Q: The target is a competence protein, with this sequence: MKPSILPHYDINRHTLAIMPAYHTDYETIVYENHQIYYVAESSMSIIKRACIEGGATYDGRRTAVSEITRAQSKVPIPIDTMDQIYTFPTHSPTKLECSWLFYHHIRTFMPDPDHPAKTIITFRNSIQLTIDATYATIERQIQRTSYCILRLTYRPYKIEQVMRQIDYSPVHY

The starting binder is: MSREEVKELYKEAFAARAAAIYLYNVVKGAAAGNPSEETERILEKLKEFSSEMEKVIDILEEMLE

Modelled complex:
Amino acid sequence: MKPSILPHYDINRHTLAIMPAYHTDYETIVYENHQIYYVAESSMSIIKRACIEGGATYDGRRTAVSEITRAQSKVPIPIDTMDQIYTFPTHSPTKLECSWLFYHHIRTFMPDPDHPAKTIITFRNSIQLTIDATYATIERQIQRTSYCILRLTYRPYKIEQVMRQIDYSPVHY
Amino acid sequence: MSREEVKELYKEAFAARAAAIYLYNVVKGAAAGNPSEETERILEKLKEFSSEMEKVIDILEEMLE
């Protein structure tokens, strides 16, 4: 019996991880708190659409966070700062093995004792996933994302107010 | 508490947890794998704070559901 395949997936507050499927019929496996989805859509397409729905393009978000964190690659992405949805990639997003992890769902992580180049992520709901990235990589991505959250939380309020004032009265009266 | 007050508290709790995690990583990196007893106590306290903040976040999420 084949799993049901979604043509698209919308990131939400319950999204834990978006992982490569390595399957002929679907591109992506998405883990939520209580269910797993098999998705025809690529992970990058899912991320890009979520960025637009959150009010800015992926490229715009990547550029801003790259400047804030000084990250040149594997740049964390704030999907929705109002709902506290932050994600980070485990590899360059162009790599086949790239997974996207959702910061606030991660409780702990440890090296996989059987595979030293892999990391076991324990989520807040106690689910565990083995990620094809080193402990050092995950630790660095968590640090970068934490910093990103802090910078956006404590500085963006002033910037958000200015940007929401884009609804200004027309300039030429 | 109003829903709007809960949302604001959630945002602050989220940032507090992120701050503890960030500080943990900074302190751990500075120790370079050889922390003093004092540094180990700081790391432990940051982990404890992070864990307790996670519990606060759990409650706030339930209130927003």

A: Every structure and outcome here comes from computation rather than measurement.

Q: The first round is E12Y+I21N. Binder Glu12 grazes target Tyr154, and binder Ile21 brushes target Tyr103, Ile142 and Ser146. Do the swaps improve predicted recognition?

A: No, it is about the same, so the parent sequence, the best so far, stays. Binder Tyr12 rests against target Thr153 and Tyr154, and binder Asn21 hydrogen-bonds to target Tyr103, without evident benefit.

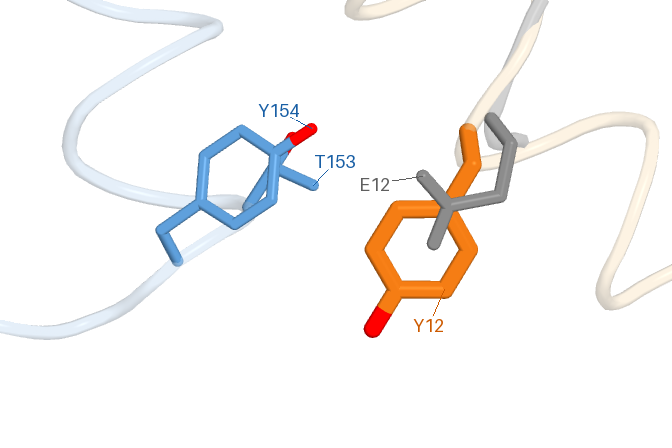
E12Y beside target Thr153 and Tyr154, with the old side chain gray, the new one orange and target residues blue. Only one of the repeated predictions is pictured each time, with dashes for its possible hydrogen bonds; the description keeps to bonds found in a majority of the models.

Q: E12I+A18E changes binder Glu12 again, along with Ala18, which nestles against target Tyr103, Ser146 and Ile149. Would that tighten or loosen the grip?

A: Loosen it greatly, by prediction, so both are dropped. No reliable pose emerges to show contacts, but a charged glutamate plausibly fits poorly in alanine's snug, largely nonpolar site.

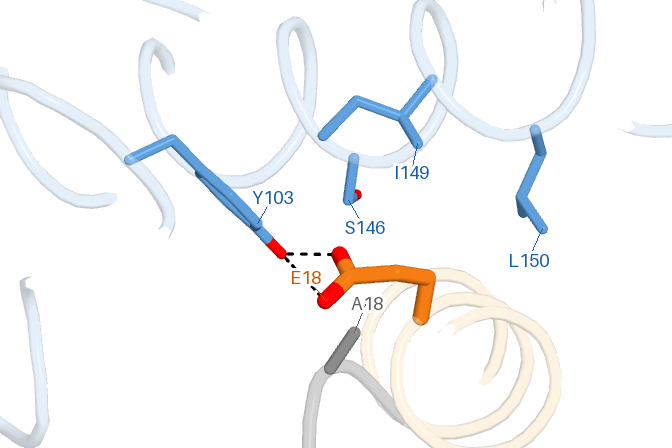
A18E with target Tyr103, Ser146, Ile149 and Leu150.

Q: On the binder's first helix, Lys11 touches target Thr153, and Phe14 lies among target Gln84, Tyr86, Tyr103, His104 and Ile149. Is binding lost with K11H+F14N?

A: Yes, predicted binding declines, and the parent sequence stands. Binder His11 and Asn14 hydrogen-bond to target Gln84 and His104 respectively, but Asn14 misses both tyrosines and the isoleucine. Polar bonds probably cannot replace the ring's broad packing.

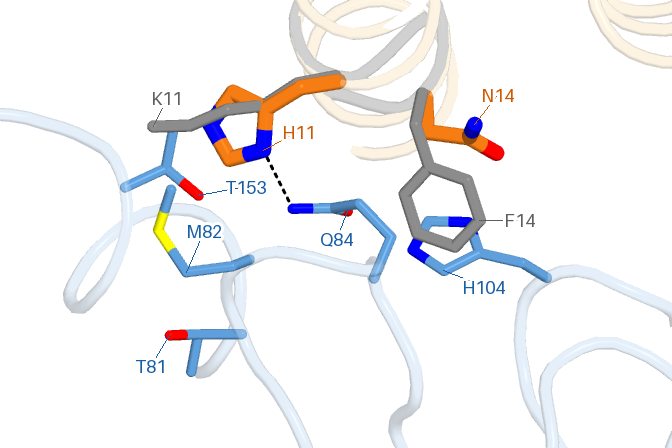
K11H+F14N with target Gln84, His104 and Thr153, the old binder laid onto the new pose.

Q: Binder Ala19 touches target Leu150, while Glu54, on the binder's second helix, forms salt bridges with target Arg107 and Arg124. Does A19I+E54T improve recognition?

A: No, modelled recognition worsens, and neither is kept. Binder Ile19 adds contact with target Tyr154, but Thr54 hardly reaches target Arg124. Losing the charge pairing is a likely cost.

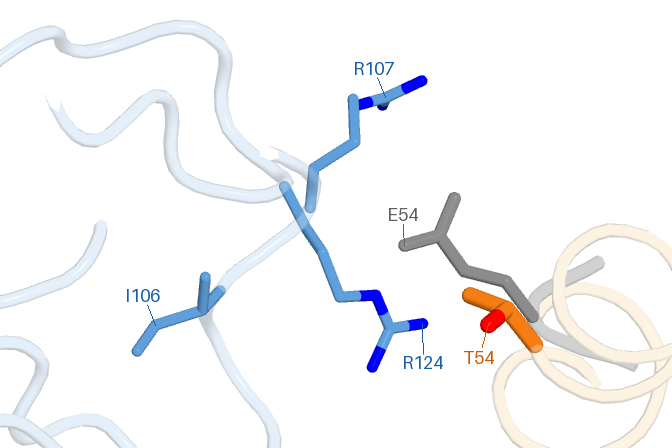
E54T with target Ile106, Arg107 and Arg124.

Q: Y10W+E54S replaces that same glutamate and binder Tyr10, which leans on target Gln84. Would the grip tighten or loosen?

A: It is predicted to loosen, so the parent sequence stays. Binder Trp10 covers target Asp83 and Gln84, and binder Lys7 pairs with that aspartate. Short, neutral Ser54 gives up the bridges to the target's arginines, which may outweigh those gains.

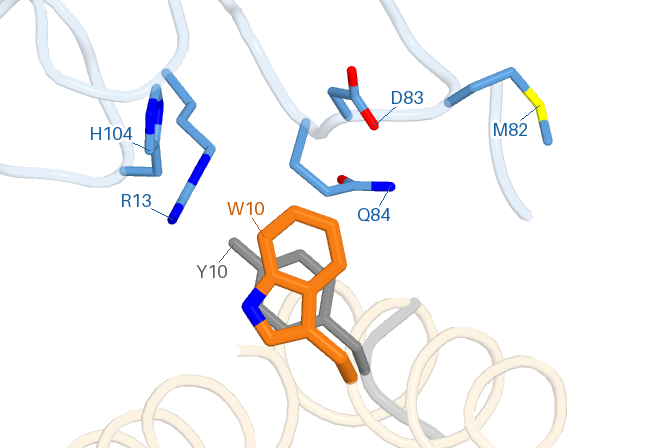
Y10W with target Asp83, Gln84 and His104.

Q: Binder Arg17 hydrogen-bonds to the backbone of target Ile106. Is binding lost when it and the arginine-bound Glu54 change in R17L+E54Y?

A: Yes, computed binding declines, and the pair is discarded. Binder Leu17 finds no lasting partner. Binder Tyr54 takes over the backbone bond and lies against both target arginines, but apparently cannot make up for the missing charge.

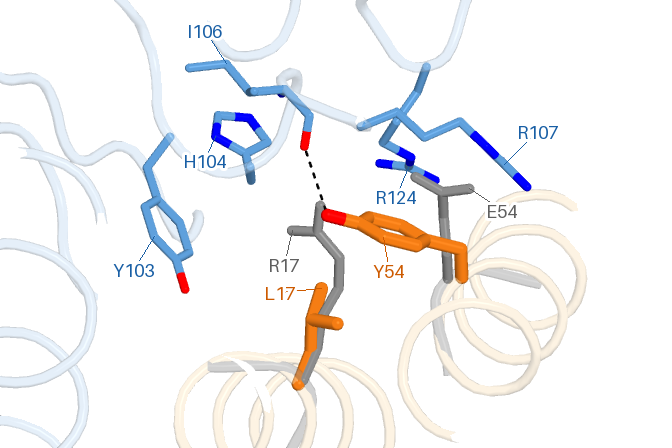
R17L+E54Y with target Ile106, Arg107 and Arg124.

Q: E54D+E65F shortens the acid facing those arginines and replaces the binder's terminal Glu65, which has no stable contact. Does recognition improve?

A: No, predicted recognition is essentially unaffected, and the parent sequence remains. Binder Asp54 keeps a salt bridge to target Arg124, and binder Phe65 meets target Arg13. A shorter acid may suffice, though the new ring could be masking a loss.

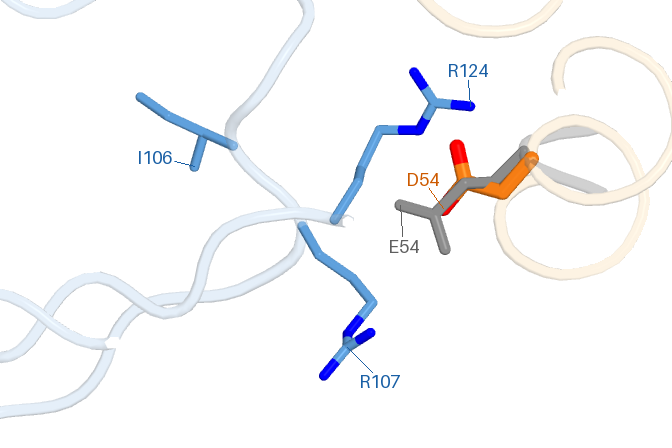
E54D with target Ile106, Arg107 and Arg124.

Q: Binder Lys28 hydrogen-bonds to target Tyr135 and pairs with target Glu139, while binder Lys11 touches target Thr153. Would K11S+K28H tighten or loosen the grip?

A: Likely neither, by prediction, so nothing carries forward. Binder Ser11 only skims target Gln84, and binder His28 hydrogen-bonds to target Glu139, perhaps standing in for the salt bridge.

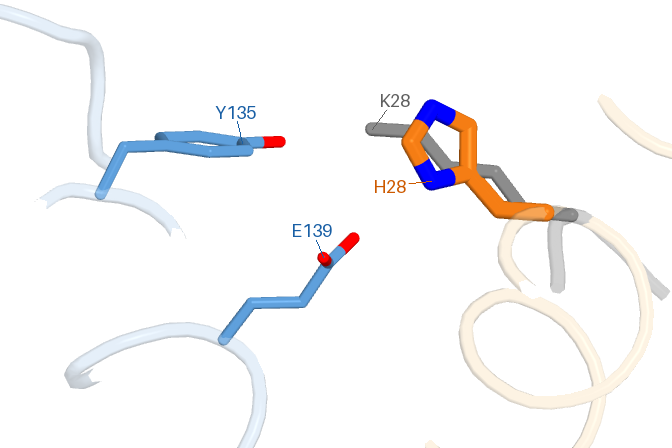
K28H with target Tyr135 and Glu139.

Q: F14T+E54Y removes the binder's ring beside target Tyr86, Tyr103 and Ile149, and its acid beside the arginines. Is binding lost?

A: Yes, expected binding falls, and both are set aside. Binder Thr14 hydrogen-bonds to target Gln84 and touches His104, whose backbone bonds with binder Tyr54. Again, hydrogen bonds seem a poor trade for aromatic packing and charge pairing.

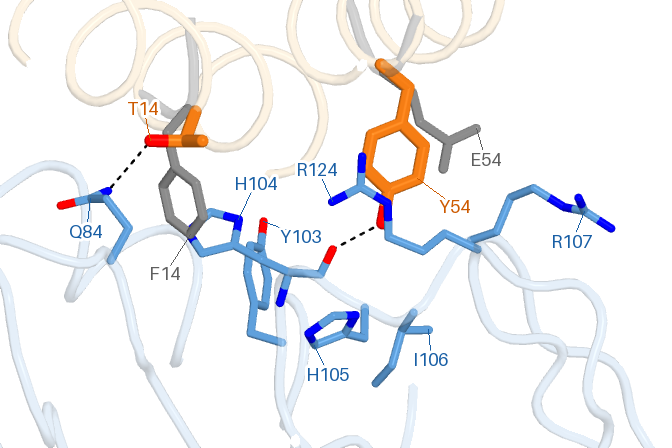
F14T+E54Y with target Gln84, Tyr103, His104, Arg107 and Arg124.

Q: Binder Ala15 sits against target Thr153 and Tyr154, and binder Glu61 forms a salt bridge with target Arg124. Does A15F+E61W improve recognition?

A: No, predicted recognition worsens sharply, so the parent sequence holds. Binder Phe15 meets target Leu150 and Thr153, while binder Trp61 touches target Arg13, His105 and Arg124 without the bridge. Binder Tyr22 and Lys28 lose contacts too, suggesting that the added bulk shifts the first helix.

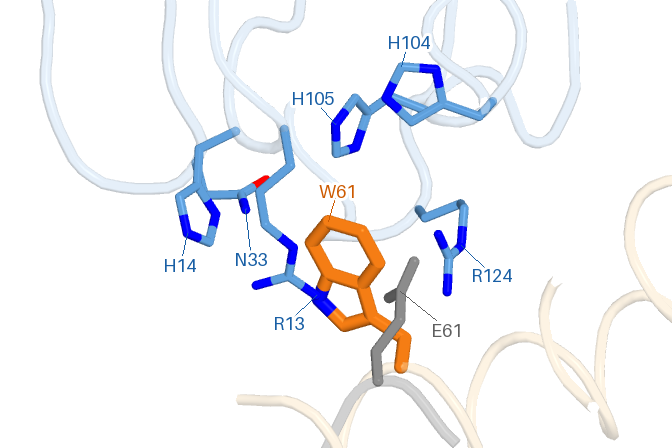
E61W with target Arg13, His105 and Arg124.

Q: A15I+E54R enlarges that same alanine and reverses the charge paired with target Arg107 and Arg124. Tighter or looser?

A: Much looser in the prediction, and neither is retained. Binder Ile15 keeps alanine's neighbours, but binder Arg54 brings positive charge close to target Arg107. Repulsion is a likely cause, although isoleucine's bulk may contribute.

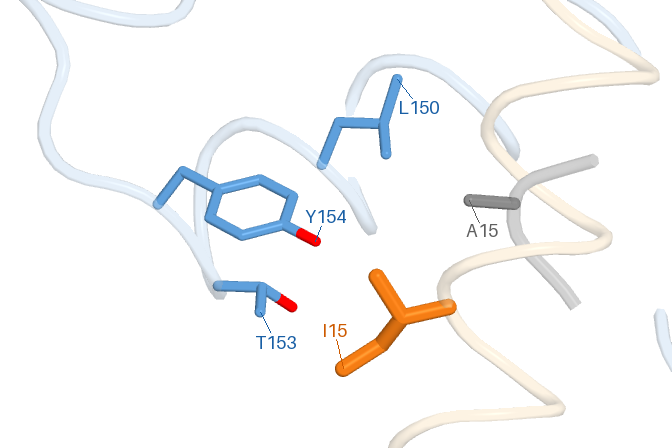
A15I with target Leu150, Thr153 and Tyr154.

Q: Binder Asp58 and Glu61 both pair with target Arg124. Is binding lost with D58E+E61G?

A: Yes, modelled binding weakens, leaving the parent sequence in place. Binder Glu58 keeps its bridge, Gly61 has no steady partner, and Glu54 loses its bridge to target Arg107. Glycine removes an acid and may also destabilize the helix.

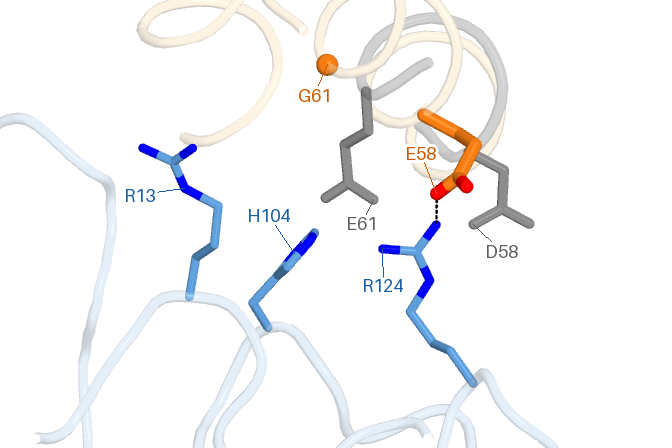
D58E+E61G with target Arg13, His104 and Arg124.

Q: Binder Tyr10 touches target Gln84, and binder Asn25 touches target Gln143. Does Y10W+N25L improve recognition?

A: Yes, predicted recognition improves greatly, and this becomes the parent sequence. Binder Leu25 spreads across target Glu139, Ile142 and Gln143, probably covering the isoleucine and the carbon stems of its polar neighbours. Binder Trp10 and Lys7 again engage target Asp83, and binder Lys11 reaches target Met82. Neither swap appears alone, so the credit is shared.

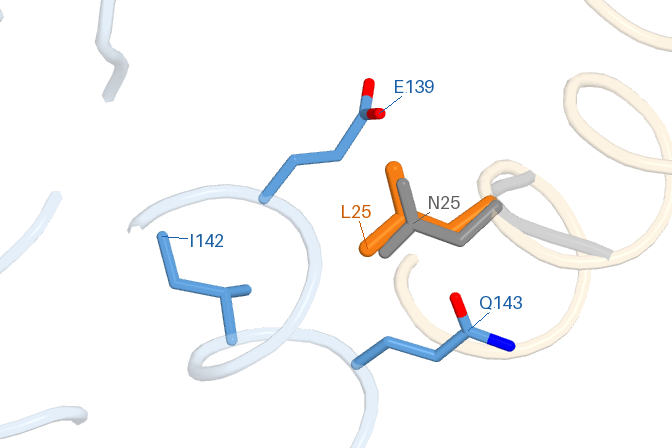
N25L with target Glu139, Ile142 and Gln143.

Q: I21V+L25D replaces that new leucine and trims binder Ile21, which lightly contacts target Tyr103, Ile142 and Ser146. Would the grip tighten or loosen?

A: The computed grip loosens greatly, so both are rejected. Binder Val21 makes the same faint contacts, but Asp25 loses target Ile142 and sits near target Glu139. Lost nonpolar packing and repulsion between the acids probably both matter.

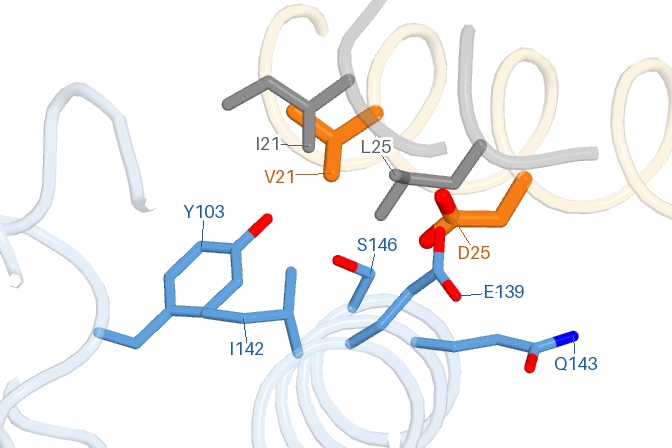
I21V+L25D with target Tyr103, Glu139, Ile142, Gln143 and Ser146.

Q: Binder Lys11 now rests on target Met82, and Ile57, on the binder's second helix, just grazes target Arg124. Is binding lost with K11D+I57M?

A: No, predicted binding is gained, and both join the parent sequence. Binder Asp11 hydrogen-bonds to target Gln84, and binder Met57 lies against target Arg124, perhaps helped by its flexible reach. Binder Lys7 and Trp10 leave target Asp83 for the target's Met82 backbone and His104 respectively. Either swap could be responsible.

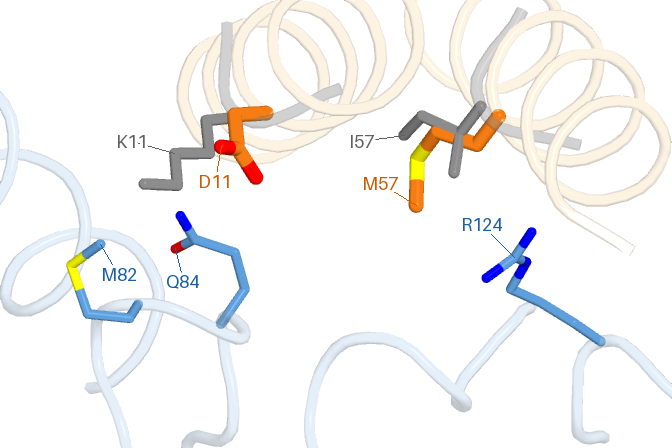
K11D+I57M with target Met82, Gln84 and Arg124.

Q: Binder Met57 and Glu61 both engage target Arg124, by packing and by charge. Does M57Y+E61W improve recognition?

A: No, modelled recognition is far worse, and the parent sequence stays. Binder Tyr57 hydrogen-bonds to target His104 and still touches Arg124, while binder Trp61 trades the bridge for contact with target Arg13. Binder Phe14 also loses target Tyr103, so the large rings may disturb the fit as well as costing an acid.

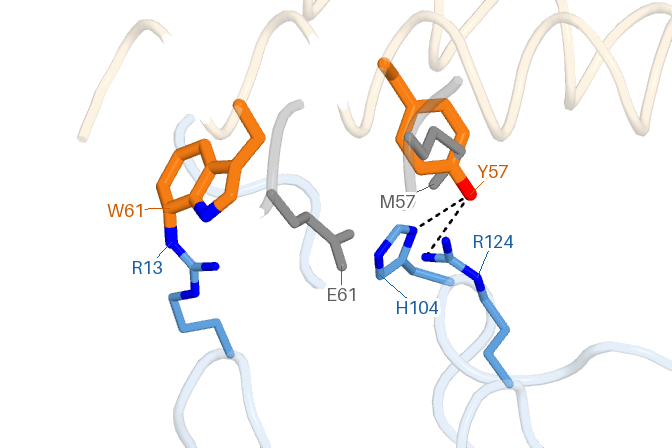
M57Y+E61W with target Arg13, His104 and Arg124.

Q: Which design is best overall?

A: The one carrying Y10W+K11D+N25L+I57M, which has a confidently modelled interface and is predicted to be far better than the start: MSREEVKELWDEAFAARAAAIYLYLVVKGAAAGNPSEETERILEKLKEFSSEMEKVMDILEEMLE

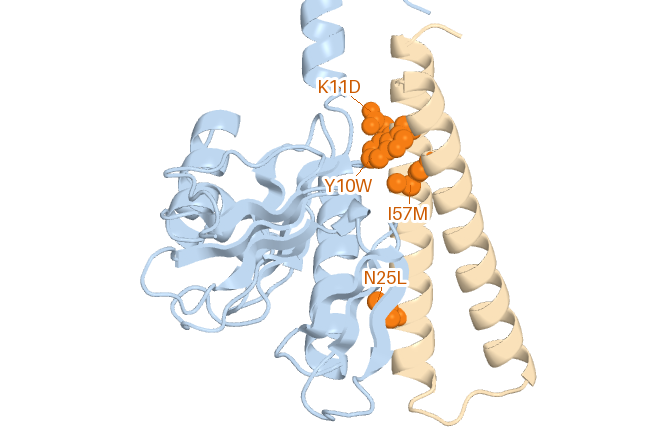
The final complex, with the target pale blue, the binder pale orange and side chains that differ from the start as orange spheres.

Q: What does this target want from a binder?

A: Since the swaps come in pairs, preferences at single positions are inferences. On the binder's first helix, the predictions favor an aromatic ring at 14 against target Tyr86, Tyr103 and Ile149, small residues at 15 and 18, and a nonpolar leucine at 25 beside target Ile142. Binder Trp10 and Asp11 suit the area around target Gln84, while binder Arg17, Tyr22 and Lys28 supply supporting contacts.

On the second helix, they favor acids at 54, 58 and 61 facing the target's Arg107 and Arg124 patch, with methionine at 57 alongside. They argue against acids at 18 or 25, small polar residues at 14, bulk at 15, and removing the negative charge at 54 or 61, even when the replacement makes new contacts.